# Reading a minibinder interface with a phosphate transport regulator

The starting design is a 77-residue minibinder that sits against a mostly helical face of a phosphate transport regulator from Acidobacteriota. All structures and binding effects described here are predictions, not measurements.

Target sequence: MAMIPRDEKFYELFLEQADCVHDASKKLVSLLEEFEDVQKRVTEIEFLEHRGDQLTHTVMMRLNKTFITPFDREDIHALSSALDDVLDLIDGVASRMITYKVKETTPGARQLAKVIQHGSEILLKAITELSKPAKLLEYCRQLKQLEVEGDRIKANCVGKLFEDDMDPIEVIKWKEIYEVLEGTTDKIEDVANILETVLLKST

Starting binder: MARRLRAFRRASPRLRRLIAGYVYRFARVYRRYLSGRSSPRWRRKYYRFIELDAAEAFDLMETRGLSPEEAAKEVYS

On binder helix 3, Val29, Tyr30 and Tyr33 cover a patch around target Met60, while Arg32 pairs with target Glu74. Helix 4 presents Arg41, Lys45 and Arg48 to a cluster of target acids, and Phe49, Leu52 and Asp53 to target His57. Tyr76, on helix 5, meets target Met61 and Asn64.

Each step tests a binder mutation against the incumbent, the best design so far.

## Step 1: D53N

Problem: Does the D53N variant bind more tightly or more loosely than the starting design?

Solution: Far more loosely, by prediction. Binder Asp53, on helix 4, hydrogen-bonds to target His57, and the Asn variant has no reliable pose. Asn is similar in size but neutral, suggesting that the charged carboxylate matters.

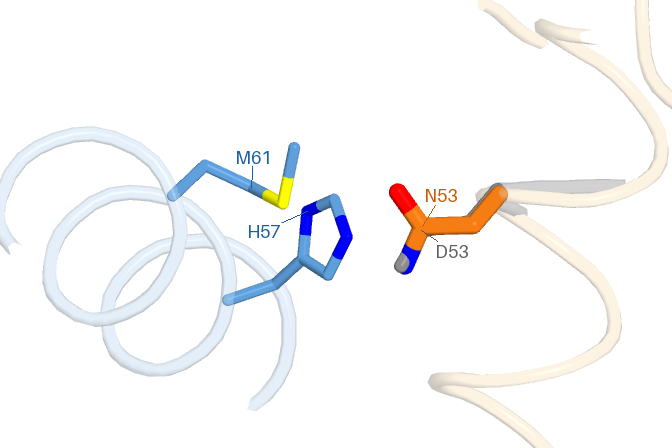
D53N overlaid on the earlier pose near target His57 and Met61, with the old side chain gray, the new one orange and target residues blue. Here and below, any dashes link polar atoms that lie close in one sampled model; the discussion ignores those that don't recur across predictions.

## Step 2: Y30V

Problem: Is Y30V worth synthesizing for tighter binding?

Solution: No, it is predicted to bind worse. Binder Tyr30 lies against target His57 and hydrogen-bonds to it. The variant cannot be placed with confidence, but short, nonpolar Val probably lacks the reach to replace the ring.

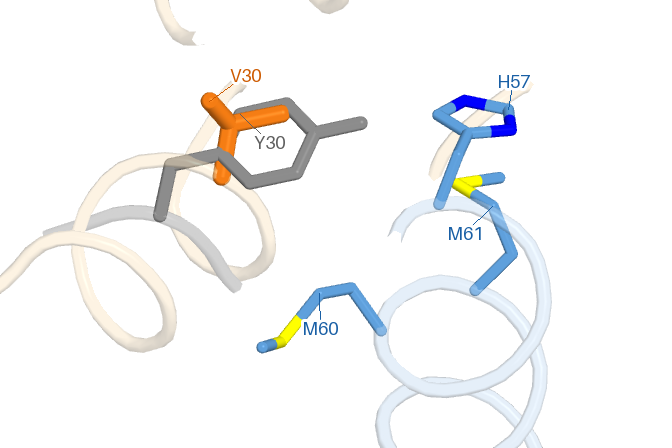
Y30V overlaid on the earlier pose, with target His57, Met60 and Met61.

## Step 3: Y33R

Problem: Should Y33R be avoided?

Solution: No, predicted binding improves greatly, and this variant becomes the incumbent. Binder Tyr33 rests against target Met60, His77 and Ser81. Arg33 keeps touching His77, hydrogen-bonds to it and forms a salt bridge with target Glu74.

The pose also shifts. Binder Arg28 and Val29 gain backbone hydrogen bonds with target Asn64, and Val29 reaches target Leu63. Binder Tyr30 loses its hydrogen bond to His57, and Lys45 its bridges to target Glu49 and Asp88. The gain may reflect this reseating as much as any single contact.

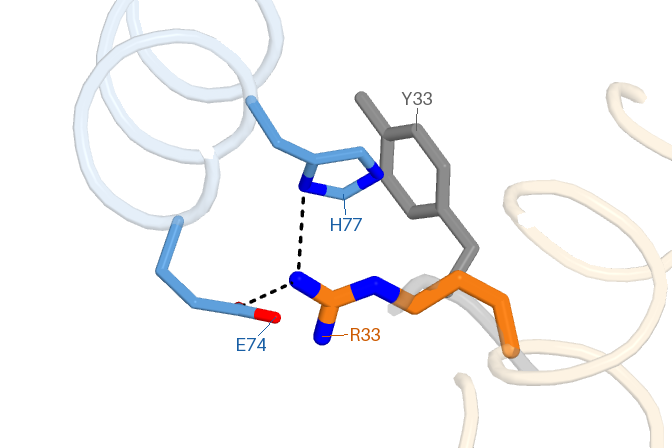
Y33R with the old binder overlaid on the new pose, beside target Glu74 and His77.

## Step 4: R41N

Problem: Does R41N favour or disfavour binding?

Solution: It strongly disfavours predicted binding. In the incumbent, Arg41 forms salt bridges with target Asp84, Asp85 and Asp88. Shorter, uncharged Asn cannot offset that acidic cluster, which may be why no dependable pose emerges.

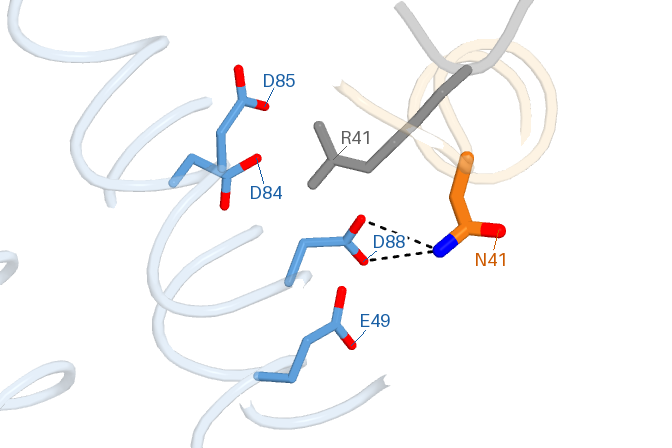
R41N beside target Glu49, Asp84, Asp85 and Asp88.

## Step 5: L52M

Problem: Does L52M tighten or loosen binding?

Solution: Neither; predicted binding is about the same, so Leu stays. Both side chains lean on target His57 from helix 4, and either hydrophobic shape seems adequate.

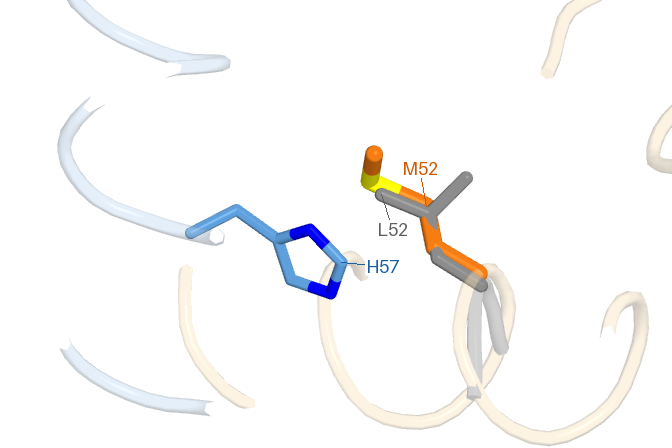
L52M beside target His57.

## Step 6: F49N

Problem: Is F49N worth making if the goal is tighter binding?

Solution: No, it is expected to bind far worse. Binder Phe49 covers target Thr56, His57 and Met60. The variant's placement is uncertain, plausibly because small, polar Asn cannot supply the ring's broad surface.

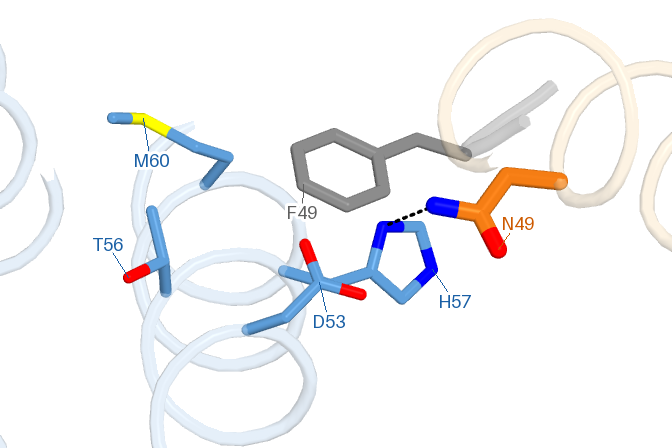
F49N beside target Asp53, Thr56, His57 and Met60.

## Step 7: K45R

Problem: Should K45R be avoided?

Solution: Yes, predicted binding drops sharply. Binder Lys45 bridges target Asp53 and Asp84. Arg keeps the charge yet yields no trustworthy pose, so its bulkier, flat tip may fit poorly between these acids.

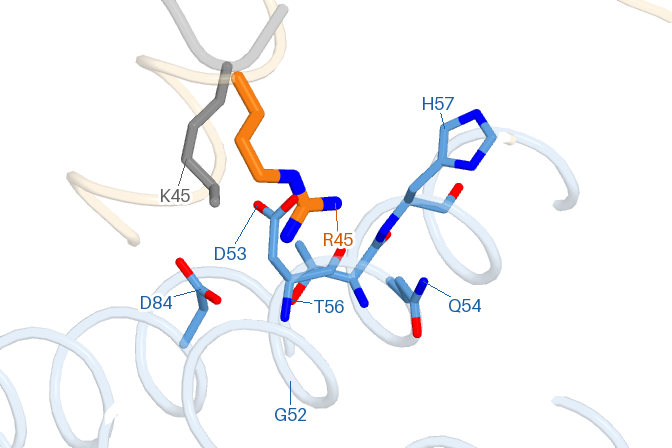
K45R overlaid on the earlier pose, near target Asp53, Thr56, His57 and Asp84.

## Step 8: A27S

Problem: Does A27S help or hinder binding?

Solution: It helps predicted binding, and the variant, which retains Y33R, becomes the incumbent. This binder loop residue only grazes target Asn64, whether as Ala or Ser. A hydroxyl could suit that polar neighbour, but the contacts do not explain the gain.

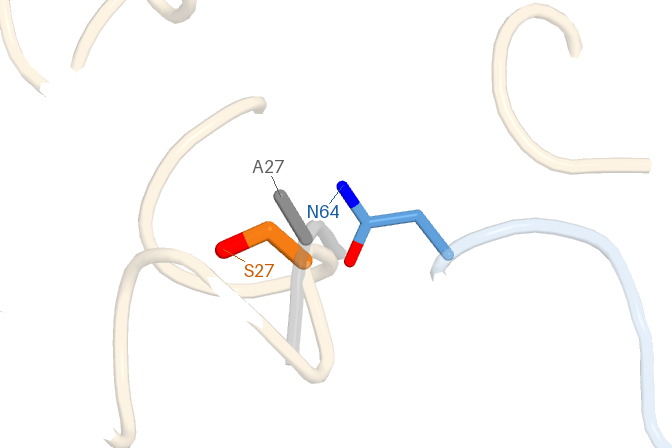
A27S beside target Asn64.

## Step 9: F49I

Problem: Does the F49I variant bind more tightly or more loosely than the incumbent?

Solution: Much more loosely, as modelled, and without a credible pose. Ile is hydrophobic, but its branched shape probably cannot cover target Thr56, His57 and Met60 as the flat Phe ring does.

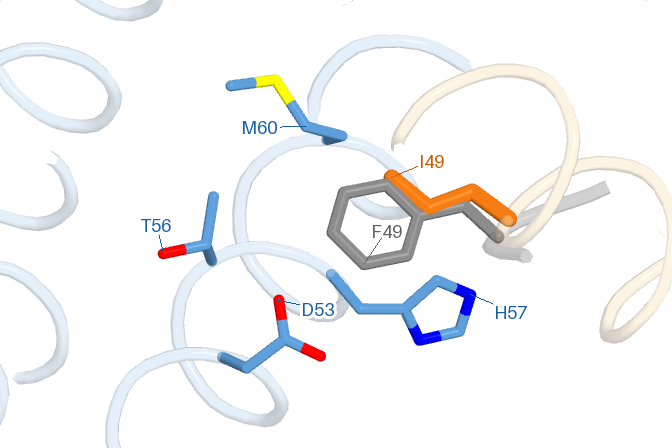
F49I beside target Asp53, Thr56, His57 and Met60.

## Step 10: F49Y

Problem: Is F49Y worth synthesizing to improve affinity?

Solution: Probably not; predicted binding looks unchanged, and Phe stays. Tyr preserves the contacts with target Thr56, His57 and Met60, and also touches and hydrogen-bonds to target Asp53. Given the Asn and Ile results, the aromatic ring appears to be what counts.

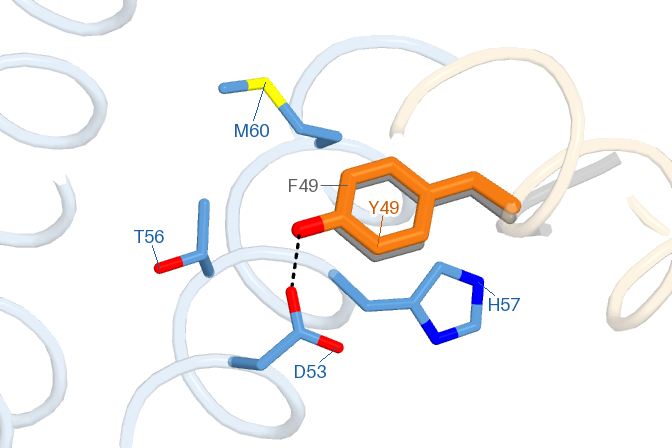
F49Y beside target Asp53, Thr56, His57 and Met60.

## Step 11: W42Y

Problem: Is W42Y a mutation to avoid?

Solution: Yes, computed binding falls steeply. Binder Trp42, on helix 4, nestles against target Thr56, Ser81 and Asp84 and hydrogen-bonds to Asp85. Tyr keeps the hydrogen bond but loses the packing, so the larger ring system seems important. A new hydrogen bond from binder Ser27 to target Asn64 does not compensate.

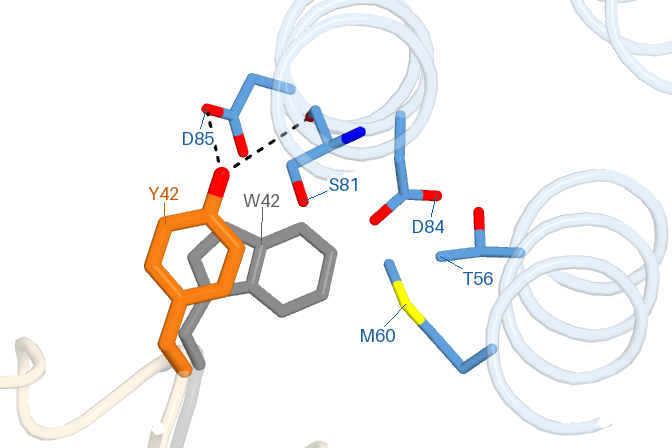
W42Y beside target Thr56, Met60, Ser81, Asp84 and Asp85.

## Step 12: D53F

Problem: Does D53F favour or disfavour binding?

Solution: It heavily disfavours predicted binding. In the incumbent, Asp53 hydrogen-bonds to target His57 and touches target Met61. Phe might suit a methionine neighbour, but it removes the carboxylate, a likely reason the variant finds no convincing pose.

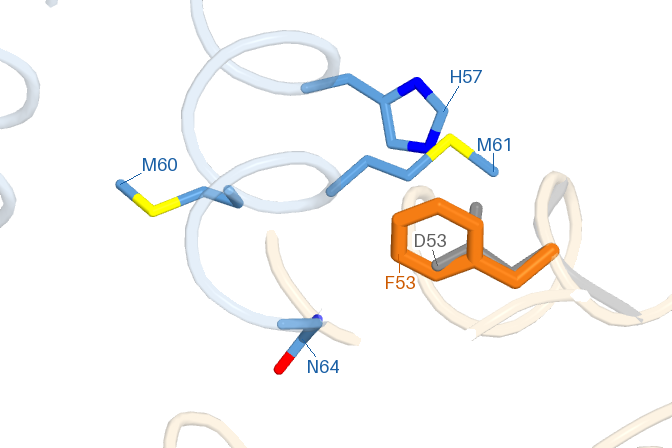
D53F overlaid on the earlier pose, with target His57, Met60, Met61 and Asn64.

## Step 13: R33N

Problem: Is binding tighter or looser with R33N?

Solution: Neither; it is predicted to be about equal, and Arg stays. Asn keeps the hydrogen bond to target His77 but gives up packing there and the bridge to target Glu74. Elsewhere, binder Ser27 gains a hydrogen bond to target Asn64, and binder Tyr30 leaves target Met60. The salt bridge thus looks dispensable, and the shared His77 bond may matter more.

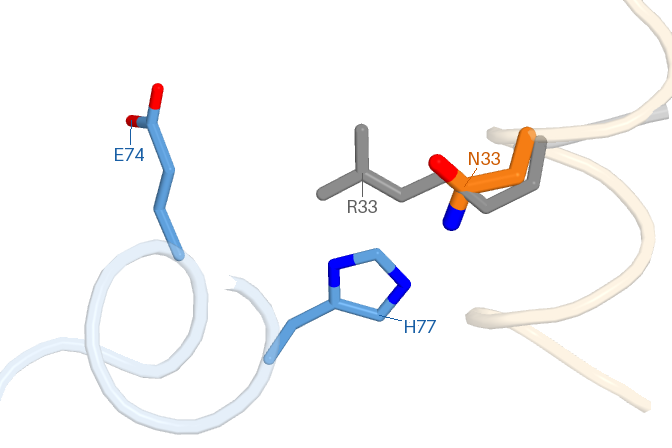
R33N beside target Glu74 and His77.

## Step 14: D53A

Problem: Is D53A worth making for a tighter binder?

Solution: No, predicted binding is far worse. Ala still touches target Met61 but loses the hydrogen bond to target His57. Binder Tyr30 and Tyr76 pick up contact with Met61, and Ser27 bonds to target Asn64, without rescuing it. As with Asn and Phe, the missing carboxylate is the likely cause.

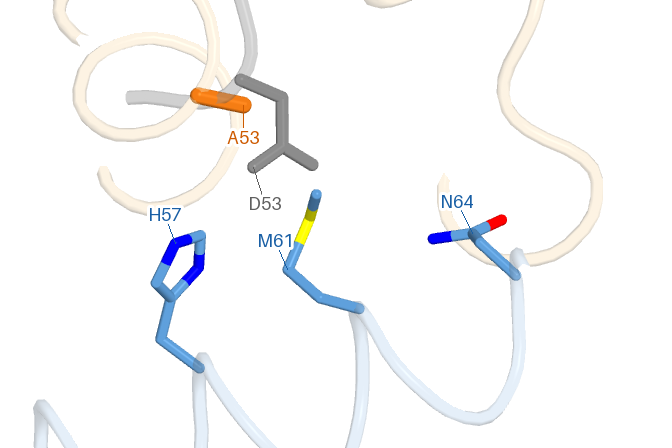
D53A beside target His57, Met61 and Asn64.

## Step 15: K45M

Problem: Should K45M be avoided?

Solution: Yes, expected binding drops greatly, and the pose becomes uncertain. Met is slender like Lys but cannot form salt bridges with target Asp53 and Asp84. Together with K45R, this suggests the site needs both the charge and the shape of Lys.

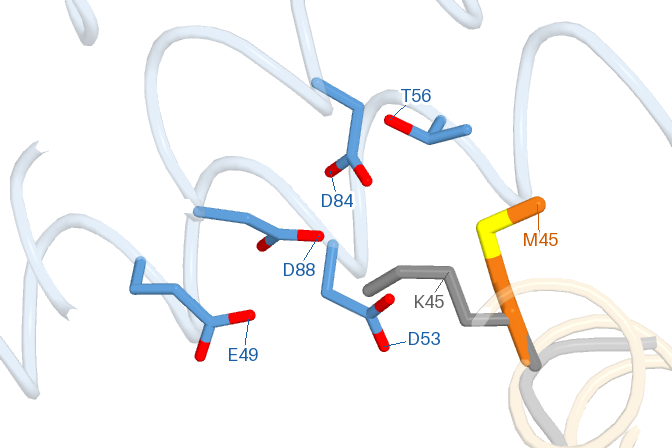
K45M overlaid on the earlier pose, with target Glu49, Asp53, Thr56, Asp84 and Asp88.

## The resulting design

The best design carries Y33R and A27S. It is predicted to bind far better than the start, with a confidently modelled interface.

Final binder: MARRLRAFRRASPRLRRLIAGYVYRFSRVYRRRLSGRSSPRWRRKYYRFIELDAAEAFDLMETRGLSPEEAAKEVYS

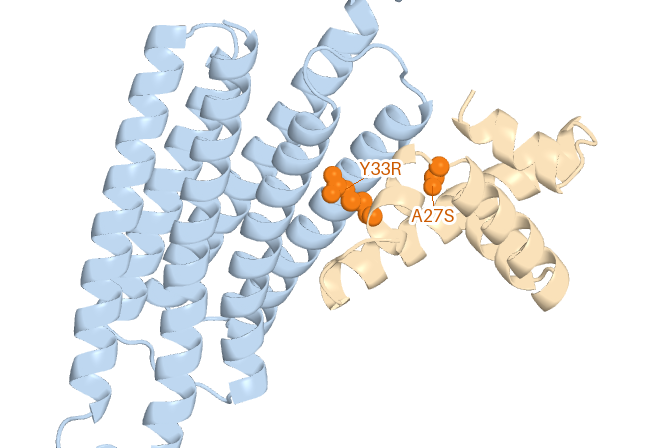
The final complex, with the target pale blue, the binder pale orange and side chains that differ from the start as orange spheres.

## What this target wants

The predictions favour a binder anchored by helix 4. Facing the target's acids, they prefer Lys at binder position 45, Arg at 41 and Trp at 42, although Arg41 shows only packing against target Asp88 in the final model. Around target His57, they favour Phe or Tyr at binder position 49, Asp at 53, and Leu or Met at 52.

On and beside helix 3, they favour Arg or Asn at 33 to hydrogen-bond with target His77, and Ser over Ala at 27. Tyr outperforms Val at 30, though that comparison comes from the starting pose.

The changes to avoid, by prediction, are removing the charge at binder positions 41, 45 or 53 and losing the ring at 49. Even the conservative-looking D53N, K45R and W42Y carry large predicted costs.